The target is the Activator of Hsp90 ATPase homologue 1/2-like C-terminal domain-containing protein from Bacillales.

Target sequence: MDIITKMQVDVPRETVFEAFVDPEKIGGFWFSSSSERWEQGKTITLRYEEYDAELNINIERVEDNQLIAFTWGAHPITIQFEESEAGTVVTTTEKDFDTQDVKQLLGQKEGWVYMLSCLKVYLEHGVTIRAAIL

Starting nanobody (VHH), numbered sequentially: EVQLVESGGGLVQPGGSLRLSCAASGRTFSIDYMGWFRQAPGKGRELVASINAATGDRYYPDSVEGRFTISRDNAKRMVYLQMNSLRAEDTAVYYCAALDIINPVKFKRYWGQGTQVTVSS

Predicted structure:
């Protein structure tokens, strides 16, 4: 089962895409920082200061202003950016979940909705609301 | 859900050794970060060892470097802390901890109940 989460963000697609890949912007809504710009084939070091965590991801695919793909543990992830009348529809897809673990499915979905909500507030209003969910 | 149960604490003389064990159960033992924290009376919890399950990388603060060793046995679902050359200042409640990062947005830390280590003559 794939977990698919969508959010309308009322800014141009390029602006939304840049918020993910730019080390100076991602801390406004998701990980605290990234080591460098997210580009295809790169290994990116992420910091998540709320959890005192540091970890690496490998960026598998990037299509400028359209798609980012990487793998988190056993789960392929894509982030897609599509133009809409008012701005951009951001779609996150986290793949290959077992449908029998409902608590995990709900937890994963909750996380994606939270991050996309933080993204929306950050880009539309210039406000950072992200915090660790306990 | 992850559950952690520590064992192996006790009374030991300065210079002695103890091995703490942590049995992990629940959703998965493949949580990427496992560690040991300690808390002395009137102080906060401090990290004393961690291991990244995916890379095998281990971390120790200067206060225990060279004396403490973390290890794990995935088949037995166990994490261990070998403590050598123990000192009075190592006296604390030791907690096994896990950081579940399966959710890329919402990490979760789990704690055991703790095991007392007392270093005194």
């Amino acid at each position: 089962m794939d977990i698919i989460t969508k959010m309308q963000v009322d800014v141009p697609r390029e602006t939304v895409f840049e918020a993910f890949v730019d080390p100076e912007k991602i801390g406004g809504f998701w990980f605290s920082s990234s080591s460098e710009r997210w580009e295809q084939g790169k290994t990116i070091t992420l910091r998540y200061e709320e959890y005192d965590a540091e970890l690496n991801i490998n960026i598998e695919r990037v299509e400028d202003n359209q798609l980012i793909a990487f793998t988190w543990g056993a789960h392929p992830i894509t982030i897609q950016f599509e133009e809409s009348e008012a701005g951009t529809v951001v779609t996150t897809t986290e793949k290959d979940f077992d449908t029998q673990d409902v608590k995990q499915l709900l937890g994963q979905k909750e996380g994606w909705v939270y991050m996309l909500s933080c993204l929306k507030v950050y880009l539309e209003h210039g406000v950072t609301i992200r915090a660790a969910i306990l | 859900e992850v559950q952690l149960v520590e064992s192996g604490g006790g009374l030991v003389q300065p210079g002695g050794s103890l091995r703490l064990s942590c049995a992990a159960s629940g959703r998965t033992f493949s949580i990427d970060y496992m560690g040991w924290f300690r808390q002395a009376p009137g102080k906060g919890r401090e990290l004393v060892a961690s291991i990244n399950a995916a890379t095998g990388d281990r971390y120790y603060p200067d206060s225990v470097e060279g004396r403490f060793t973390i290890s794990r046995d995935n088949a037995k679902r166990m994490v261990y802390l070998q403590m050598n050359s123990l000192r009075a200042e190592d006296t604390a409640v030791y907690y096994c901890a896990a950081l579940d990062i399966i959710n890329p947005v919402k990490f979760k830390r789990y704690w055991g109940q703790g095991t007392q280590v007392t270093v005194s003559s």

All structures and effects on binding described here are computed predictions, not measurements.

## Variant 1: p.Pro104Thr

In the binder's CDR3, Pro104 rests against target Trp72 and Trp112, and its backbone hydrogen-bonds to Trp30. In the prediction, p.Pro104Thr appears to boost binding greatly, and the variant becomes the template, the design on which further mutations are made.

Threonine keeps these contacts, adds packing against target Trp30 and Gly111, and hydrogen-bonds to Trp112. The pose also shifts: binder Tyr33 trades the backbone of target Glu54 for that of Gly73, binder Asn52 joins it there, and binder Ile101 and Ile102 lose backbone hydrogen bonds. The gain may reflect this reseating as much as the new hydroxyl.

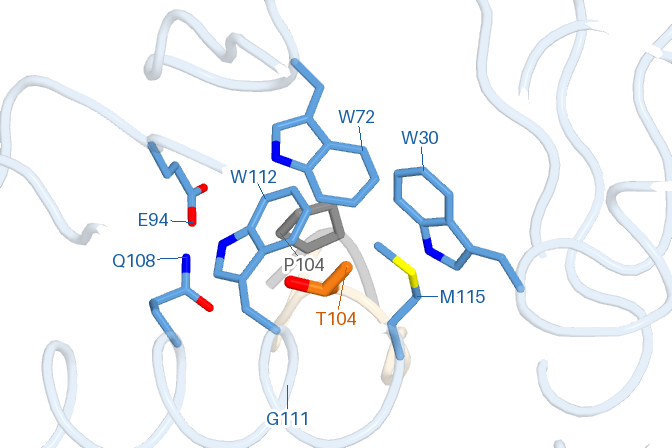
The p.Pro104Thr site, with the old side chain gray, the new one orange, and target residues including Trp30, Trp72 and Trp112 blue. Here and below, any dashes link polar atoms that lie close in one sampled model; the text follows the consensus of the predictions, so the two can differ.

## Variant 2: p.Phe107Glu

Glutamate replaces CDR3 Phe107, which sits among target Phe31, Tyr48, Tyr51, Ala53 and Trp72. The predicted outcome for binding is a steep decline, and the template stands.

The variant cannot be placed reliably, so its contacts are unknown. A carboxylate is costly to strip of water and probably suits this largely aromatic pocket poorly.

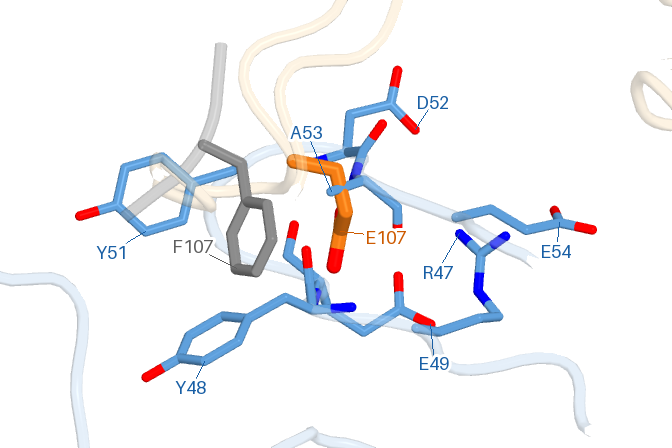
The p.Phe107Glu variant laid onto the template's pose, near target Tyr48, Tyr51 and Ala53.

## Variant 3: p.Tyr59Gln

Tyr59, in CDR2, lies across target strand residues Thr43 and Asn56. Against the template, the glutamine variant loses on predicted affinity and is set aside.

Gln59 retains target Asn56 but no longer reaches Thr43, and contacts around binder Thr104 rearrange. A broad ring likely covers this surface better than a flexible amide.

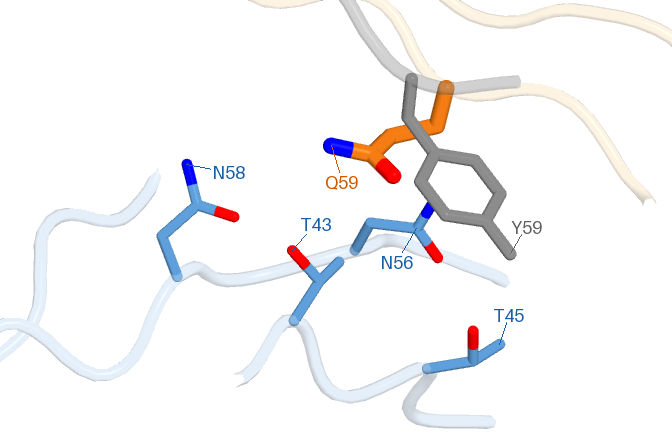
The p.Tyr59Gln site beside target Thr43, Thr45, Asn56 and Asn58.

## Variant 4: p.Ala54Gly/p.Ile102Arg/p.Phe107Tyr

CDR2 Ala54 contacts target Ala74, CDR3 Ile102 grazes target Gln108, and binder Phe107 fills the aromatic pocket. Together, the mutations are expected to make the nanobody bind much worse, and none is kept.

No dependable pose emerges. Burying a tyrosine hydroxyl, adding a bulky charge or loosening CDR2 could each contribute.

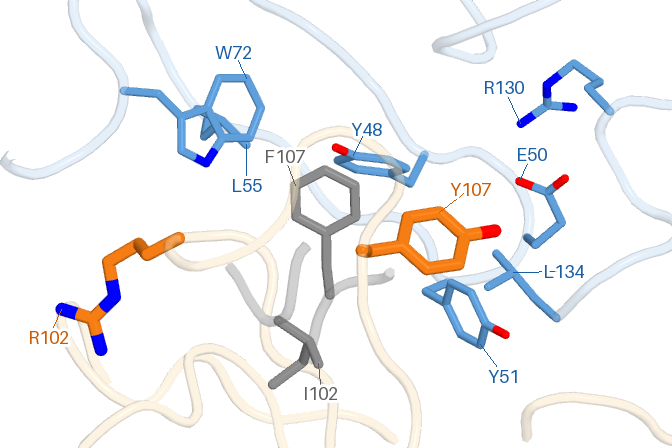
The p.Phe107Tyr and p.Ile102Arg sites, with target residues including Tyr48, Tyr51 and Trp72.

## Variant 5: p.Ala54Pro/p.Thr55Glu/p.Val105Ile

In CDR2, Ala54 meets target Ala74, and Thr55 brushes target Thr71 and Gly73. CDR3 Val105 nestles among target Tyr48, Tyr114, Met115 and Ile133. As modelled, the combination appears to compromise binding severely and is discarded.

The binder's placement is uncertain. Isoleucine may overfill the valine site, but a proline constraint or new charge in CDR2 could equally be responsible.

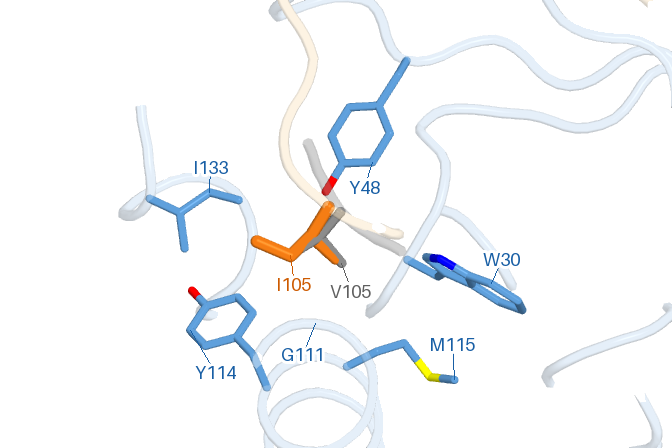
The p.Val105Ile site amid target Tyr48, Tyr114, Met115 and Ile133.

## Variant 6: p.Tyr33Ser/p.Thr55Ser/p.Arg109Gln

CDR1 Tyr33 leans on target Leu55 and hydrogen-bonds to the Gly73 backbone. Binder Thr55 skims target Thr71 and Gly73, while CDR3 Arg109 bonds to the backbone of target Asp52. With all three changed, the computed outcome is a decline in binding, so the template remains.

Neither serine holds a steady contact. Gln109 packs against target Asp52 and Ala53 and bonds to the Glu54 backbone. Losing the tyrosine plausibly outweighs these additions, though its effect is not isolated.

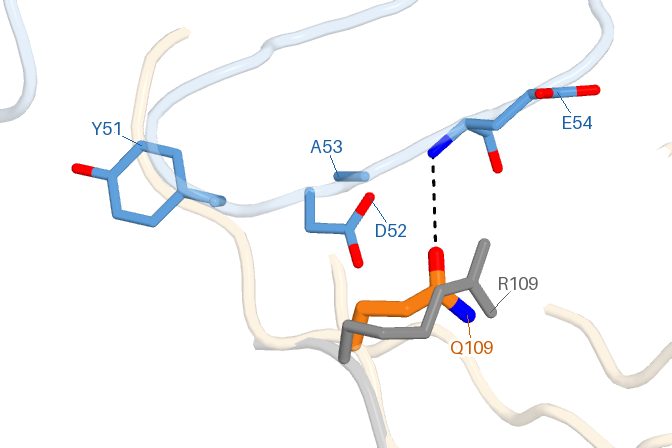
The p.Arg109Gln site alongside target Tyr51, Asp52, Ala53 and Glu54.

## Variant 7: p.Asp57Thr

CDR2 Asp57 has no lasting contact with the target. The threonine variant roughly ties with the template on predicted affinity and is not adopted.

Thr57 is equally unengaged, which probably explains why removing the charge matters little.

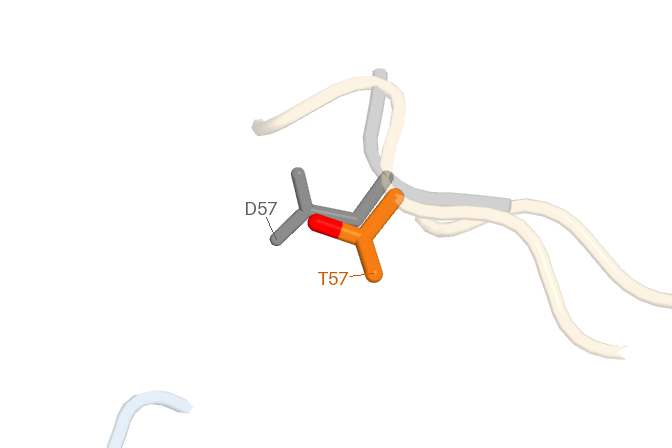
The p.Asp57Thr site, with no target residue near enough to draw.

## Variant 8: p.Asp57Thr/p.Asp100Glu/p.Arg109Thr

Binder Asp57 and CDR3 Asp100 lack steady target contacts, whereas Arg109 bonds to the backbone of target Asp52. These mutations are predicted to make the nanobody bind better, and all three enter the template.

Thr57 and Glu100 remain unengaged, but Thr109 hydrogen-bonds to the backbone of target Tyr51 as well as Asp52. A short hydroxyl side chain close to the target's main chain is the likeliest explanation. Although p.Asp57Thr alone looks neutral, p.Asp100Glu may contribute.

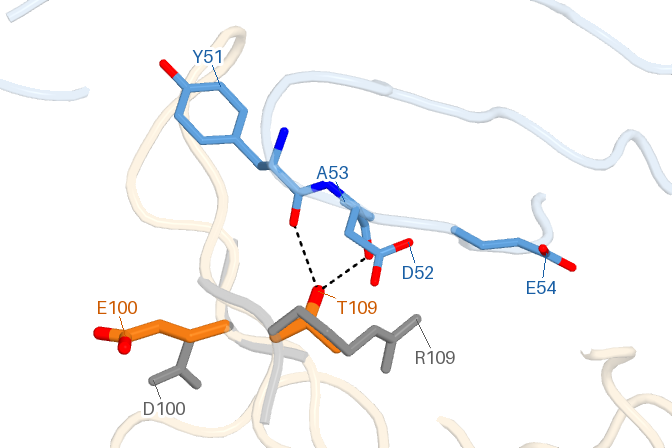
The p.Arg109Thr and p.Asp100Glu sites, with target Tyr51 through Glu54.

## Variant 9: p.Ile102Val/p.Thr104Ile/p.Phe107Asn

Within CDR3, Ile102 lightly touches target Gln108, Thr104 sits among the target's tryptophans and bonds to Trp112, and Phe107 occupies the aromatic pocket. The calculation suggests that the mutations weaken binding sharply, and they are dropped.

Val102 stays peripheral. Ile104 preserves the packing but loses the bond to Trp112, and Asn107 only skirts target Tyr48, Tyr51, Ala53 and Trp72. The missing phenyl ring is a likely cause, possibly compounded by the missing hydroxyl.

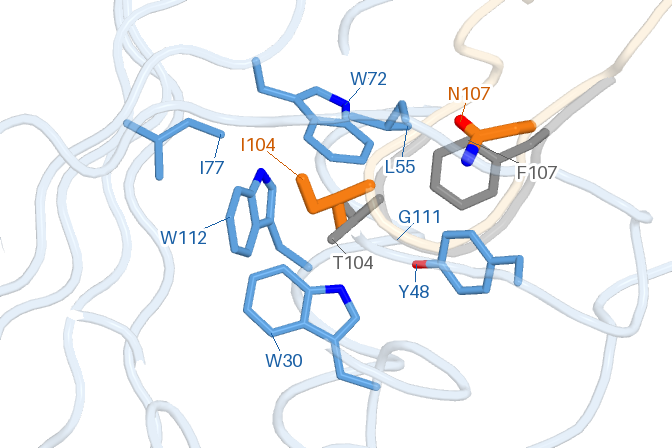
The p.Thr104Ile and p.Phe107Asn sites among target Trp30, Tyr48, Trp72 and Trp112.

## Variant 10: p.Thr104Pro

Proline returns in place of binder Thr104, which contacts target Trp30, Trp72, Gly111 and Trp112. The predicted outcome for binding is essentially no change, and the template keeps threonine.

Proline loses the hydrogen bond to Trp112 and the packing against Trp30, but retains the backbone bond to Trp30 and reaches target Gln108. The hydroxyl alone therefore seems not to explain the large gain in variant 1. Its value may depend on the pose or on the mutations adopted since.

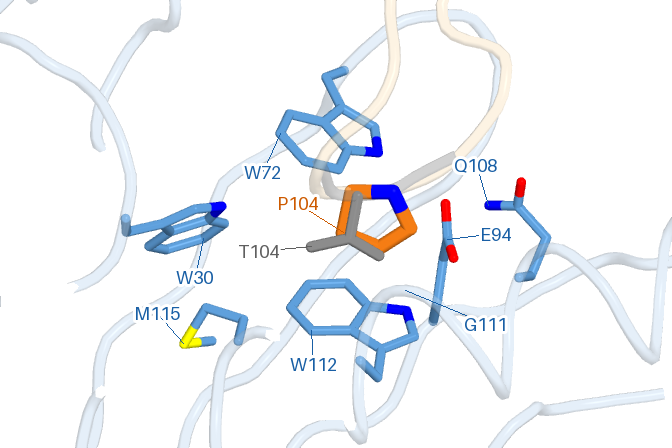
The p.Thr104Pro site with target Trp30, Trp72, Gln108, Gly111 and Trp112.

## Variant 11: p.Ser50Leu/p.Asn52Ser/p.Phe107Tyr

In CDR2, Ser50 just reaches target Asn56, and Asn52 rests on target Gly73 and bonds to its backbone. Binder Phe107 lies in the aromatic pocket. This variant loses heavily to the template on computed affinity and is not retained.

Its pose is too uncertain to assign contacts. It shares p.Phe107Tyr with variant 4, casting suspicion on the added hydroxyl, but both variants also alter CDR2.

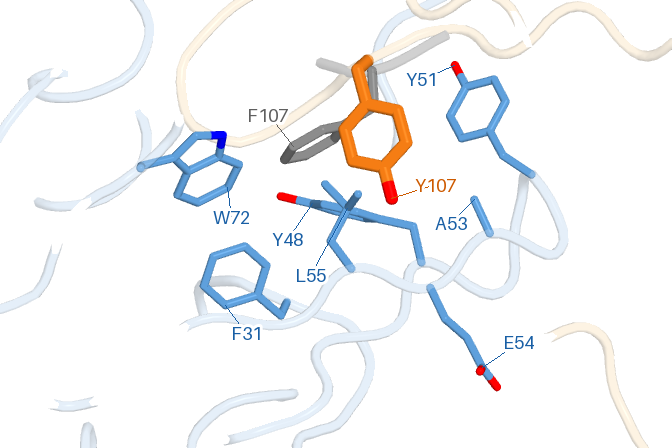
The p.Phe107Tyr site with target Phe31, Tyr48, Tyr51, Ala53 and Trp72.

## Variant 12: p.Asp32Tyr/p.Tyr33Phe/p.Ser50Gly

Binder Asp32, in CDR1, and Ser50 make glancing contact with target Gly73 and Asn56, respectively. Binder Tyr33 engages target Leu55 and the Gly73 backbone. The mutations are expected to make the nanobody bind far worse, leaving the template unchanged.

No trustworthy complex is obtained. Phenylalanine lacks tyrosine's hydrogen-bonding hydroxyl, which may matter, as may bulk at position 32 or flexibility at position 50.

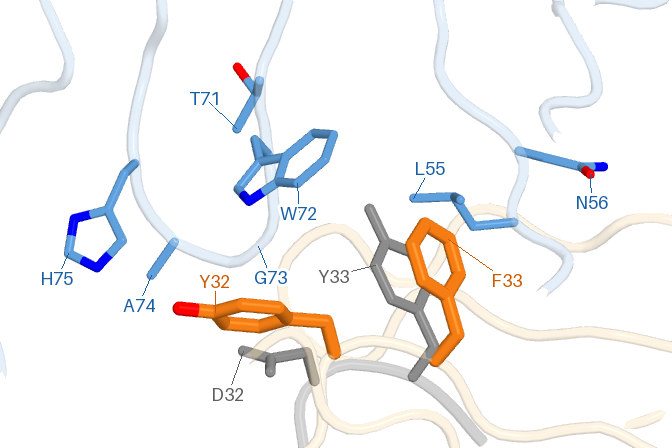
The p.Tyr33Phe and p.Asp32Tyr sites near target Leu55, Trp72 and Gly73.

## Variant 13: p.Lys106Asp

CDR3 Lys106 lies against target Tyr51. In the prediction, p.Lys106Asp appears to compromise binding, so lysine stays.

Aspartate still contacts Tyr51, and binder Trp111 gains packing against target Asp52, so the contacts do not explain the decline. A negative charge may be unwelcome near the acidic residues flanking target Tyr51.

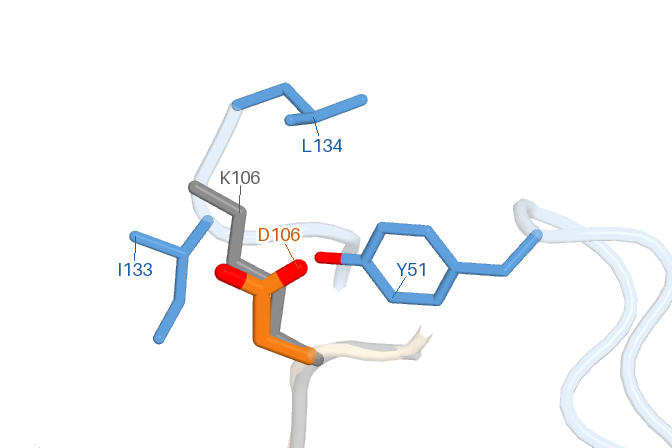
The p.Lys106Asp site beside target Tyr51, Ile133 and Leu134.

## Variant 14: p.Thr104Ser

Serine removes a methyl group from binder Thr104, which is enclosed by target Trp30, Trp72, Gly111 and Trp112. The modelled outcome for binding is an improvement, and this variant becomes the template.

Ser104 keeps the backbone bond to Trp30, packs against Trp72 and Trp112, and hydrogen-bonds to the helical backbone at Gly111 and Trp112. Binder Ile102 regains its backbone bond to target Gln108, and binder Val105 reaches target Gly111. The smaller side chain probably lets the loop settle closer to the helix.

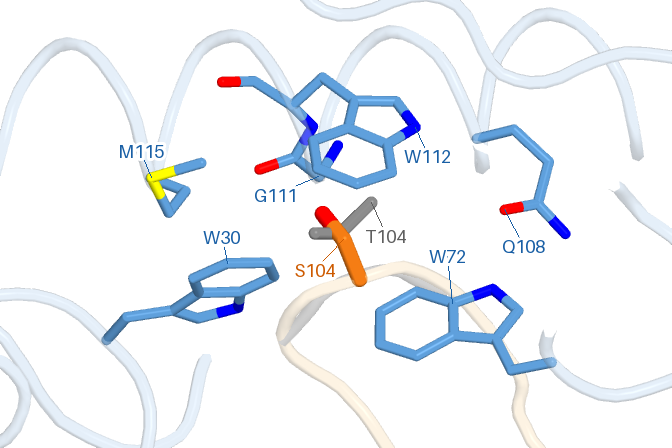
The p.Thr104Ser site among target Trp30, Trp72, Gly111 and Trp112.

## Variant 15: p.Phe107Ser

Binder Phe107 now contacts target Phe31, Tyr48, Tyr51 and Ala53. Against the template, the serine variant loses by a wide margin on predicted affinity and is set aside.

Ser107 loses Phe31 and scarcely reaches the others, while binder Val105 loses its packing against target Tyr48. Serine is probably too small and polar to fill the pocket.

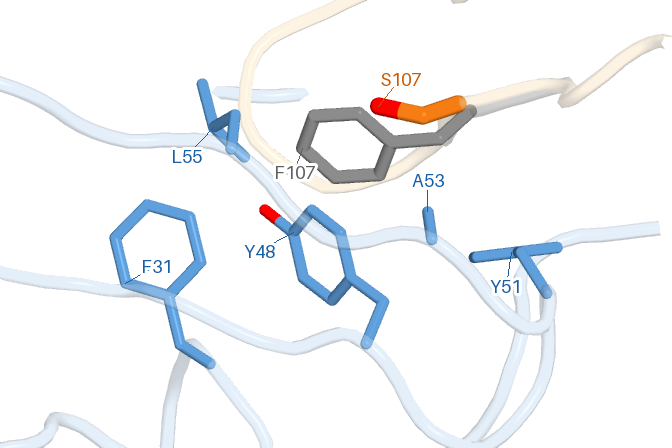
The p.Phe107Ser site with target Phe31, Tyr48, Tyr51 and Ala53.

## Variant 16: p.Phe107Pro

Proline replaces the same binder Phe107, seated against target Phe31, Tyr48, Tyr51 and Ala53. The mutation is predicted to make the nanobody bind much worse, and phenylalanine is retained.

The binder adopts a different pose, with Pro107 against only target Tyr48 and Tyr51. Nonpolar character alone seems insufficient: proline lacks the phenyl ring's reach and may also distort the loop.

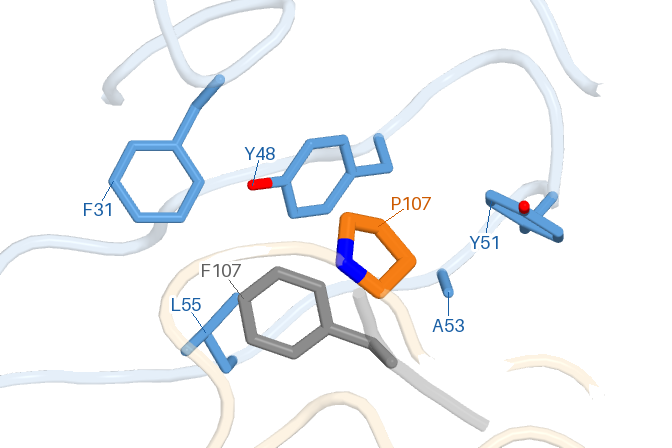
The p.Phe107Pro site with target Phe31, Tyr48, Tyr51 and Ala53.

## What the predictions favor

The best design is variant 14, which carries p.Asp57Thr/p.Asp100Glu/p.Pro104Ser/p.Arg109Thr relative to the start. It is predicted to bind far better than the starting nanobody, with a confidently modelled interface.

Final sequence: EVQLVESGGGLVQPGGSLRLSCAASGRTFSIDYMGWFRQAPGKGRELVASINAATGTRYYPDSVEGRFTISRDNAKRMVYLQMNSLRAEDTAVYYCAALEIINSVKFKTYWGQGTQVTVSS

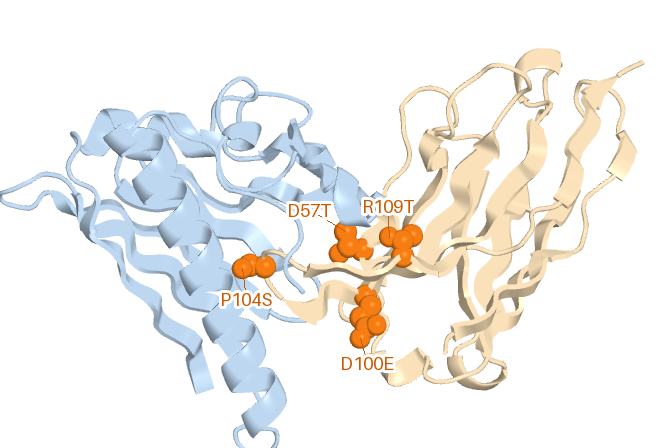
The whole final complex, with the target pale blue, the binder pale orange, and side chains that differ from the start as orange spheres.

The predictions favor a CDR3 that combines nonpolar packing with short hydrogen bonds to the target's backbone. Phenylalanine is preferred at binder position 107, facing target Phe31, Tyr48, Tyr51 and Ala53. At position 104, a small hydroxyl side chain suits the tryptophan-lined site, with serine ahead of threonine, although proline can match threonine. Val105 occupies a neighboring hydrophobic patch, and lysine is preferred to aspartate at 106. Threonine at 109 pairs with the backbone of target Tyr51 and Asp52, though its benefit is seen only in combination.

Outside CDR3, the predictions favor Tyr59 over glutamine against target Thr43 and Asn56. Less directly, they support keeping binder Tyr33 and Asn52 as partners for the backbone of target Gly73. Position 57 accepts either aspartate or threonine.

The clearest change to avoid is replacing Phe107: glutamate, serine and proline each cause a large predicted loss, as do the combinations containing asparagine or tyrosine. Combinations altering binder Ala54 or Val105 also fare poorly, but the responsible mutations remain unresolved.